Engineer: The target is a TIGR04076 family protein from the Asgard group, possibly a single domain of it: MAKVKVTVIKKFKSKDVFGEDYKNPKGEIIPECPVFQEGQVLISKDGEKPEGFCGFGWRTIQPEAMVLAFGGNFWESWTEPGTMYVACPDGIRPVCFKLERIEE

The starting design is a 79-residue minibinder: SKYGILLVILLFTVEDKVVLLQAYRSKKGEYFVVVYDRPKSEKEFEFIKRVDFGANEDPYTVIAKVAAEMIQDIKAGKR

Here is the predicted structure of the unmutated complex.
């Protein structure tokens, strides 16, 4: 079972999505994800959530990570073998990730 | 769908196979994953199995586990 490298490739601000900072019903400005930084690398071992990865994000990408970890691939006209691109489910300030199977 | 509400779909390849997994909630409130595969050279999927899961289980976690099982079976020549 291979390790999966998770790279934060793009972090969108809420103003990128809405044209202005998103303001929640309490009136608070919600500008960007506080968990990840662009270029950050995390390693998934044995299909497990990497330390520091948010649970909501991992829930939605865990199937793709498991496929890669066990040696599966996706559509060959879509991504290279061992690679997939996913996003967290945050529709206000989304974060995009690259998943890469690496040797081990 | 004939199975009910589609919750999660996962499509991937391993060796010479294309694998399709679909998690459903039936009209009767049953939860299950339907597993299909086909050779890359063919267009028609073959039904393999149904894997039931509980209403309190996360369909994303279940479909990930089923994917791992299918990959292991295909690599081992069991499928």
């Amino acid at each position: 079972m291979a390790k999966v490298k998770v790279t934060v490739i793009k972090k969108f601000k809420s103003k990128d999505v809405f044209g202005e900072d998103y303001k929640n019903p309490k009136g608070e400005i919600i500008p960007e994800c506080p968990v990840f930084q662009e270029g950050q690398v995390l390693i998934s071992k044995d299909g497990e959530k990497p330390e520091g990865f948010c649970g909501f994000g991992w829930r939605t990408i865990q199937p793709e990570a498991m496929v890669l970890a066990f040696g599966g691939n996706f559509w060959e006209s879509w991504t290279e073998p061992g690679t997939m691109y996913v996003a967290c489910p945050d529709g206000i300030r989304p974060v995009c990730f690259k998943l890469e199977r690496i040797e081990e | 769908s004939k199975y009910g509400i589609l919750l999660v779909i996962l499509l991937f390849t391993v060796e010479d196979k294309v694998v399709l997994l679909q998690a459903y909630r039936s009209k009767k409130g049953e939860y299950f994953v339907v597993v299909y595969d086909r050779p890359k050279s063919e267009k028609e999927f073959e039904f393999i199995k149904r894997v039931d899961f509980g209403a309190n289980e996360d369909p994303y976690t279940v479909i990930a586990k089923v994917a791992a099982e299918m990959i292991q079976d295909i690599k081992a020549g069991k499928r």

Analyst: All the structures and outcomes we discuss are computed, and none is measured.

Engineer: Does A67V/Q72Y hurt or help the binder's predicted binding?

Analyst: It hurts badly. In the binder's first helix, A67 grazes target V67 and Q72 rests against target F70. With both enlarged, there is no reliable bound pose. The extra bulk may keep the helix from seating, but I can't separate the two mutations. The starting design remains the incumbent.

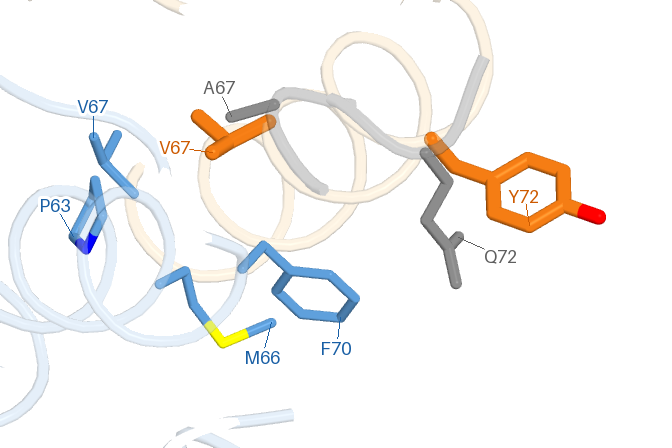
A67V/Q72Y near target P63, M66, V67 and F70, with old side chains in gray, new ones in orange and target residues in blue. Each close-up shows one of several predicted models, with close polar atoms joined by dashes; the text follows the consensus of the predictions, so the two can differ.

Engineer: Would Y60A/I71E bind more weakly than the incumbent, or more strongly?

Analyst: Far more weakly, the prediction says, with no convincing placement on the target. On the same helix, Y60 covers target R59, T60 and P63, while I71 meets target V67 and F70. Losing an aromatic ring or putting a charge against a hydrophobic patch could each explain it. Neither mutation is kept.

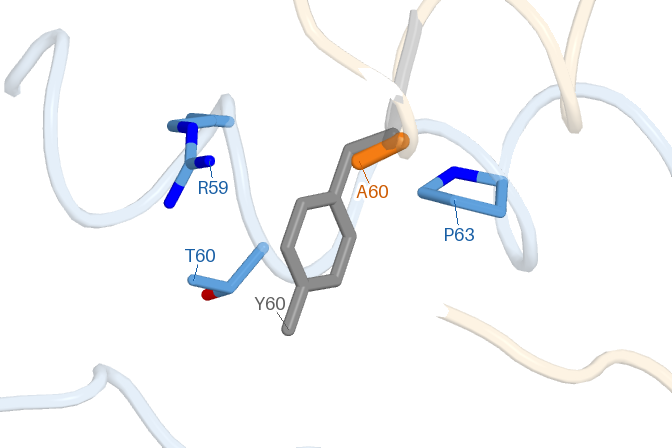
Y60A, with the variant laid onto the earlier design's pose, beside target R59, T60 and P63.

Engineer: Is L11G tolerated without loss of affinity?

Analyst: Yes, and predicted affinity even improves. L11, on the binder's first strand, leans against target W75, whereas glycine only brushes target F74 and W75. Less contact gives a better result, perhaps because the leucine keeps the tryptophan from settling against the strand. This design becomes the incumbent.

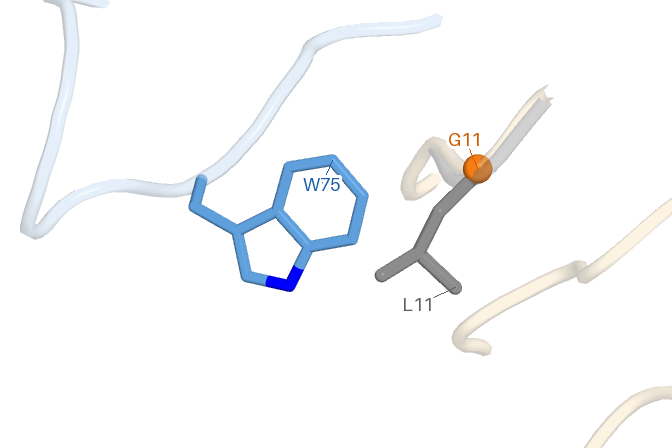
L11G beside target W75.

Engineer: Does I9K/V34L help or hurt?

Analyst: It helps predicted binding. Position 9 is on the binder's first strand and 34 on its third, and neither holds a steady contact with the target before or after. The contacts don't explain the gain, and I can't credit either mutation alone. Both join G11 in the new incumbent.

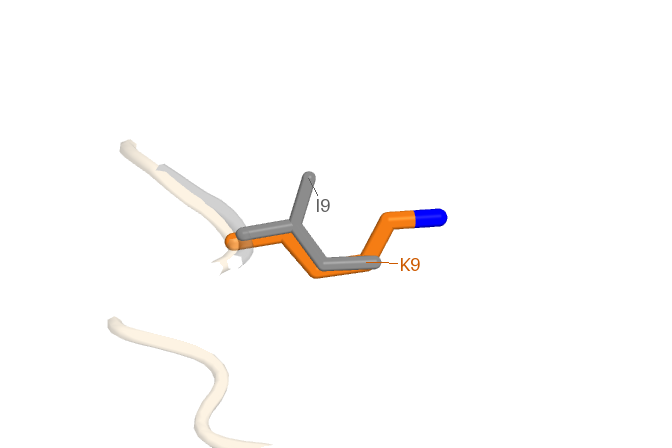
I9K, with no target residue close enough to draw.

Engineer: Would L10I/V18P bind more weakly or more strongly?

Analyst: Much more weakly, by prediction. On the first strand, L10 lies against target P63 and V67; isoleucine keeps P63 but trades V67 for E64 and F74. On the second strand, V18 supports target W75, which proline hardly reaches. Binder T13 also loses its contact with W75 and its hydrogen bond to the target's F74 backbone. Proline lacks a backbone NH and may distort the sheet, though the isoleucine could share the blame. The incumbent stays.

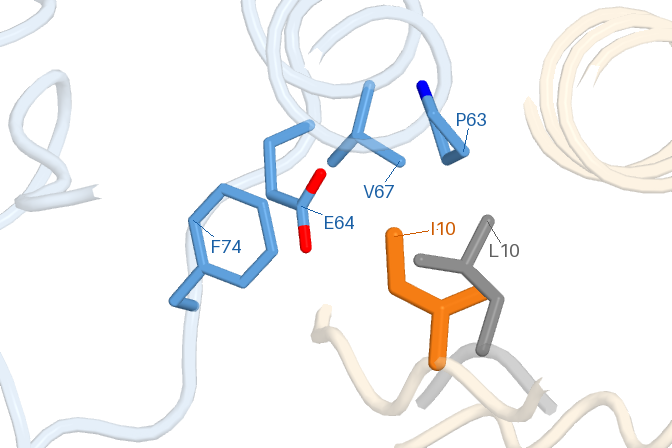
L10I among target P63, E64, V67 and F74.

Engineer: Is V18A/A64I tolerated?

Analyst: No, predicted affinity falls sharply and no dependable pose remains. Alanine shortens the side chain that meets target W75. Meanwhile, the binder's helical A64 nestles among target Q62, P63 and M66, where a branched isoleucine may not fit. Either could be responsible, and both are dropped.

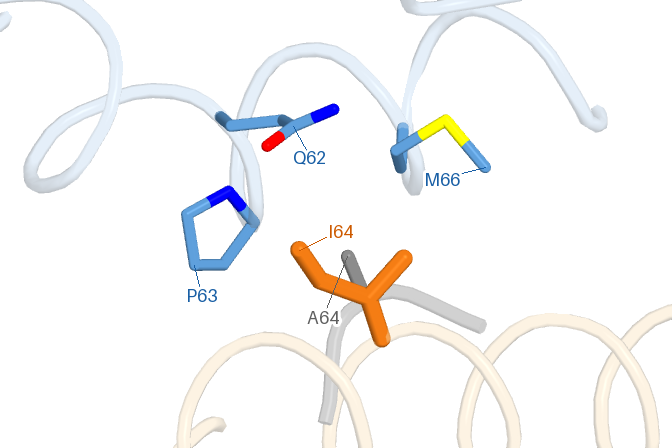
A64I beside target Q62, P63 and M66.

Engineer: Does restoring leucine with G11L hurt or help?

Analyst: It hurts predicted binding. Leucine regains its hold on target W75, but binder T13 loses its own contact with that ring. This supports the idea that an empty space at position 11 lets the tryptophan sit better. Glycine stays.

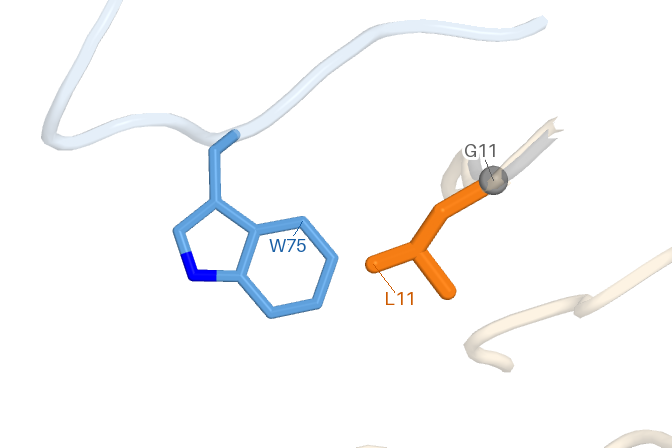
G11L beside target W75.

Engineer: Would L10Y be weaker or stronger than the incumbent?

Analyst: Weaker, in the prediction. Tyrosine keeps target P63, reaches E64 and F74, and hydrogen-bonds to the E64 backbone, but gives up V67. In the binder's helix, Y60 also loses target T60 and A68 loses target M66. The larger ring probably nudges the helix aside, costing more than the hydrogen bond returns. Leucine stays.

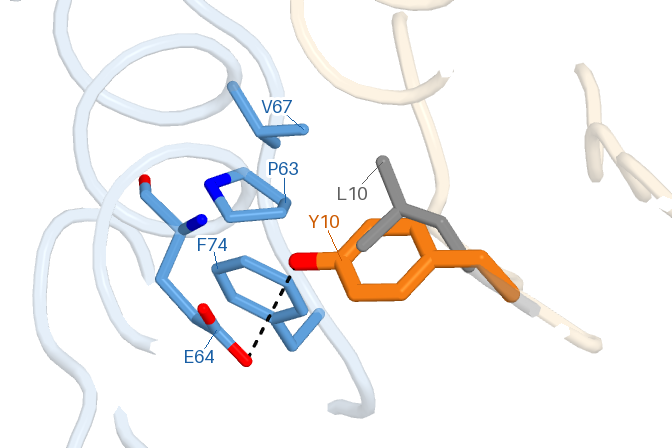
L10Y among target P63, E64, V67 and F74.

Engineer: Is Y36E tolerated without loss of affinity?

Analyst: No, predicted affinity drops, so it is not kept. Neither side chain at this position on the binder's third strand makes a lasting target contact, which leaves the loss unexplained. An effect on the binder's own fold is possible, but that is a guess.

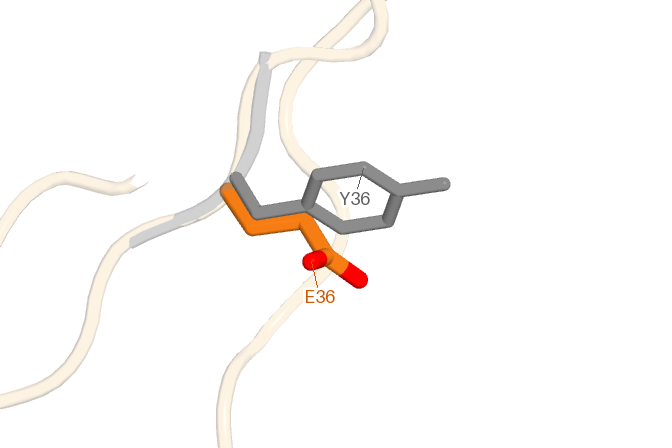
Y36E, with no target residue near enough to show.

Engineer: Does T61S hurt or help?

Analyst: Neither; predicted binding is about the same. T61, early in the binder's helix, both hydrogen-bonds to target Q62 and rests against it. Serine keeps the bond and loses the packing, suggesting that threonine's methyl group adds little. The incumbent retains threonine.

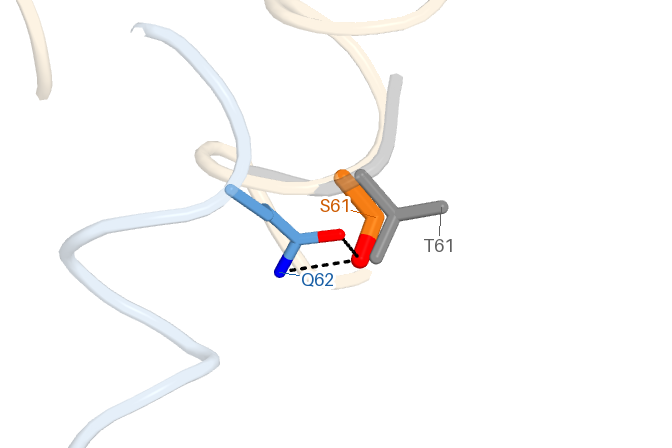
T61S beside target Q62.

Engineer: Would Y60D bind more weakly or more strongly?

Analyst: More weakly, as modelled. Aspartate still touches target R59 and P63 but loses T60, and it gains no salt bridge with the nearby arginine. The site seems to prefer a broad ring that covers proline and the arginine's aliphatic stem. Tyrosine stays.

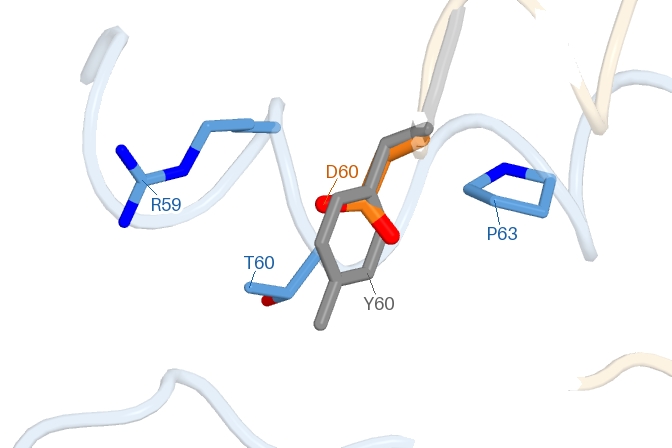
Y60D beside target R59, T60 and P63.

Engineer: Is G11L/T61H tolerated?

Analyst: No, the predicted loss is large. Leucine again meets target W75 while binder T13 loses it. Histidine only skims target Q62, without threonine's hydrogen bond. Since G11L alone costs less, histidine probably adds to the damage, at least alongside leucine. Neither is carried forward.

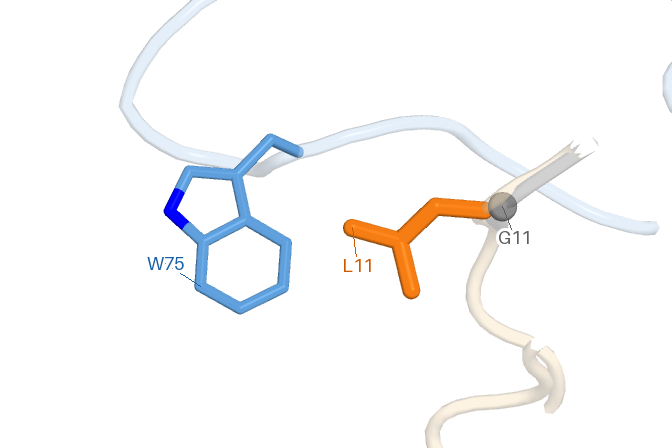
G11L, from the G11L/T61H design, beside target W75.

Engineer: Does D58E help or hurt?

Analyst: It hurts predicted binding. D58, in the loop leading into the binder's helix, lies against target R59 and forms a salt bridge with it. Glutamate does both too, so the contacts don't account for the drop. The shorter aspartate may hold the geometry better or cap the helix, as it often does in proteins. It stays.

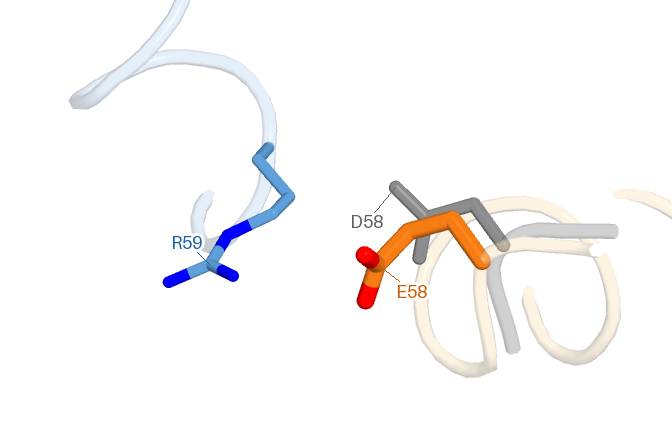
D58E beside target R59.

Engineer: Would A64N be weaker or stronger?

Analyst: Far weaker, by prediction, with no trustworthy pose. Alanine fits closely against target Q62, P63 and M66, and asparagine brings both bulk and a polar amide. Together with the earlier design containing A64I, this suggests there is room only for a small side chain. Alanine stays.

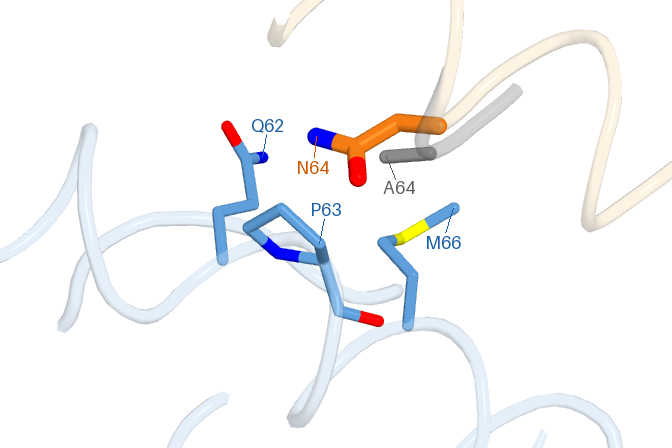
A64N beside target Q62, P63 and M66.

Engineer: Is P59I tolerated without loss of affinity?

Analyst: No, predicted affinity declines. At the start of the binder's helix, proline and isoleucine each just brush target R59, so the contacts offer no explanation. Proline's rigidity suits a helix's first turn and may help position its neighbours, D58 and Y60. The incumbent keeps it.

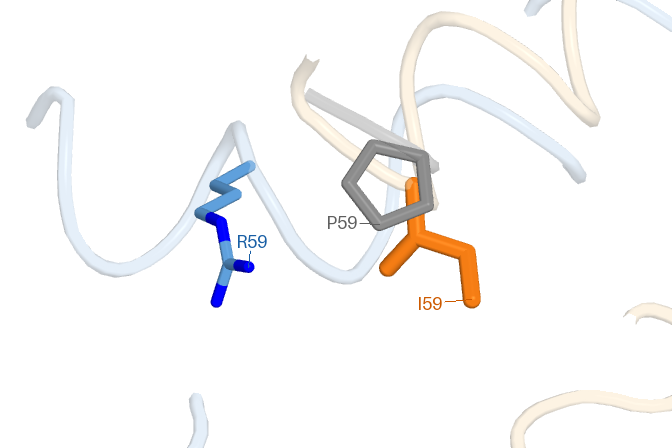
Binder P59I beside target R59.

Engineer: Does A68L hurt or help?

Analyst: It hurts, in the prediction. Leucine meets target M66 and F70 just as alanine does, but binder Q72, one helical turn along, loses F70. The larger side chain probably crowds an already filled spot. Alanine remains.

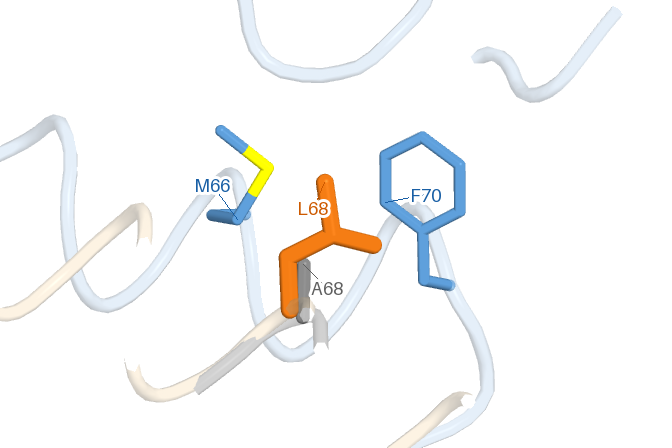
A68L beside target M66 and F70.

Engineer: Would F12L bind more weakly or more strongly?

Analyst: Much more weakly, as computed. From the first strand, F12 spans target V67 and F74. Leucine keeps V67 but loses F74, so hydrophobicity alone seems insufficient without the ring's reach and aromatic contact. Phenylalanine stays.

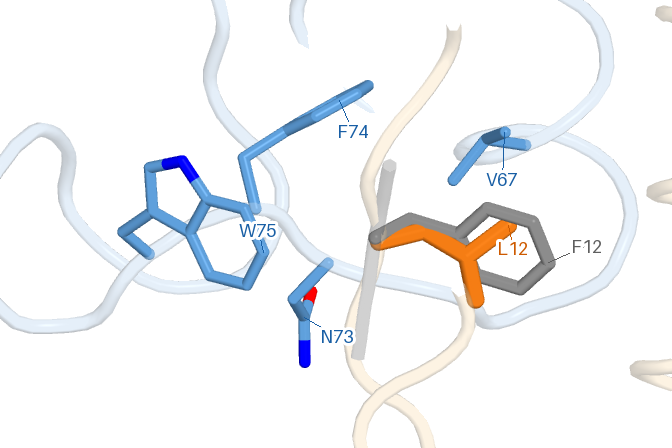
F12L among target V67, N73, F74 and W75.

Engineer: Is D58G tolerated?

Analyst: No, predicted affinity is lost. Glycine gives up the salt bridge and packing with target R59, and binder T61 loses its hydrogen bond to target Q62. Aspartate appears to steady this end of the helix as well as supply a charge, so it stays.

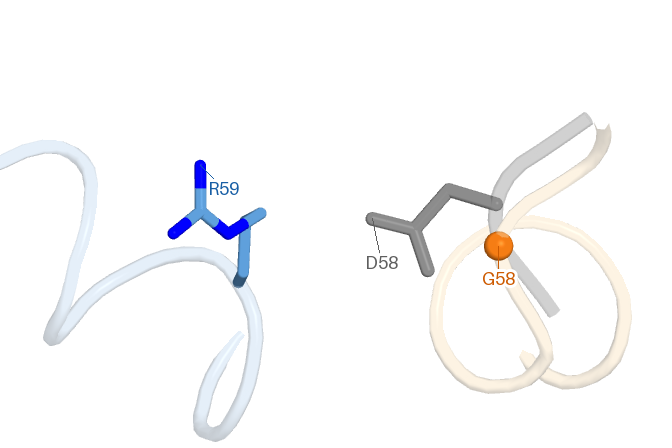
D58G beside target R59.

Engineer: Which design comes out best overall?

Analyst: The one carrying I9K/L11G/V34L. It is predicted to bind far better than the starting design, with a confidently modelled interface: SKYGILLVKLGFTVEDKVVLLQAYRSKKGEYFVLVYDRPKSEKEFEFIKRVDFGANEDPYTVIAKVAAEMIQDIKAGKR

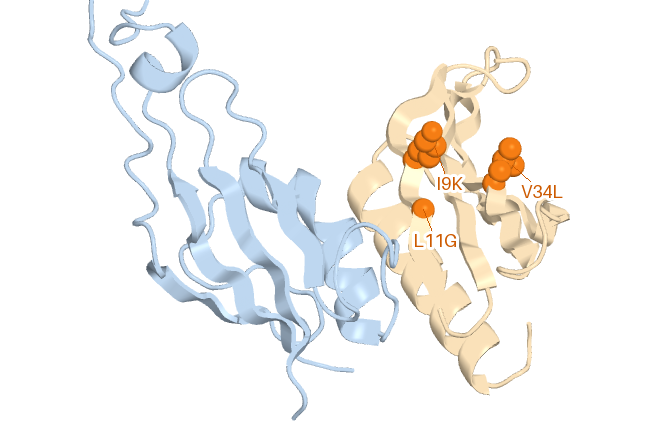
The whole final complex, with the target in pale blue, the binder in pale orange and side chains that differ from the start as orange spheres.

Engineer: What does this target want from a binder?

Analyst: The predictions favor a helix and a strand that together cover the hydrophobic surface around target P63, M66, V67, F70 and F74. On the binder's strand, they favor leucine at 10, an aromatic ring at 12 and glycine at 11. That glycine seems to leave room for target W75 to meet binder T13 and V18, while T13 hydrogen-bonds to the backbone of target N73 and F74.

Around the helix's start, they favor aspartate at 58 for target R59, proline at 59, tyrosine at 60 and a small hydroxyl side chain at 61 for target Q62. Further along, alanine suits binder positions 64 and 68. Binder I63 meets target P63, and I71, Q72 and K75 gather around target F70, though none of these is changed on its own. Away from the interface, the predictions favor Y36 and the K9/L34 pair, for reasons the contacts don't reveal.

They argue against added bulk at binder positions 10, 11, 64 and 68, smaller side chains at 12 and 60, and replacing D58, even with the same charge. A new contact is predicted to be a poor trade here when it displaces those around it.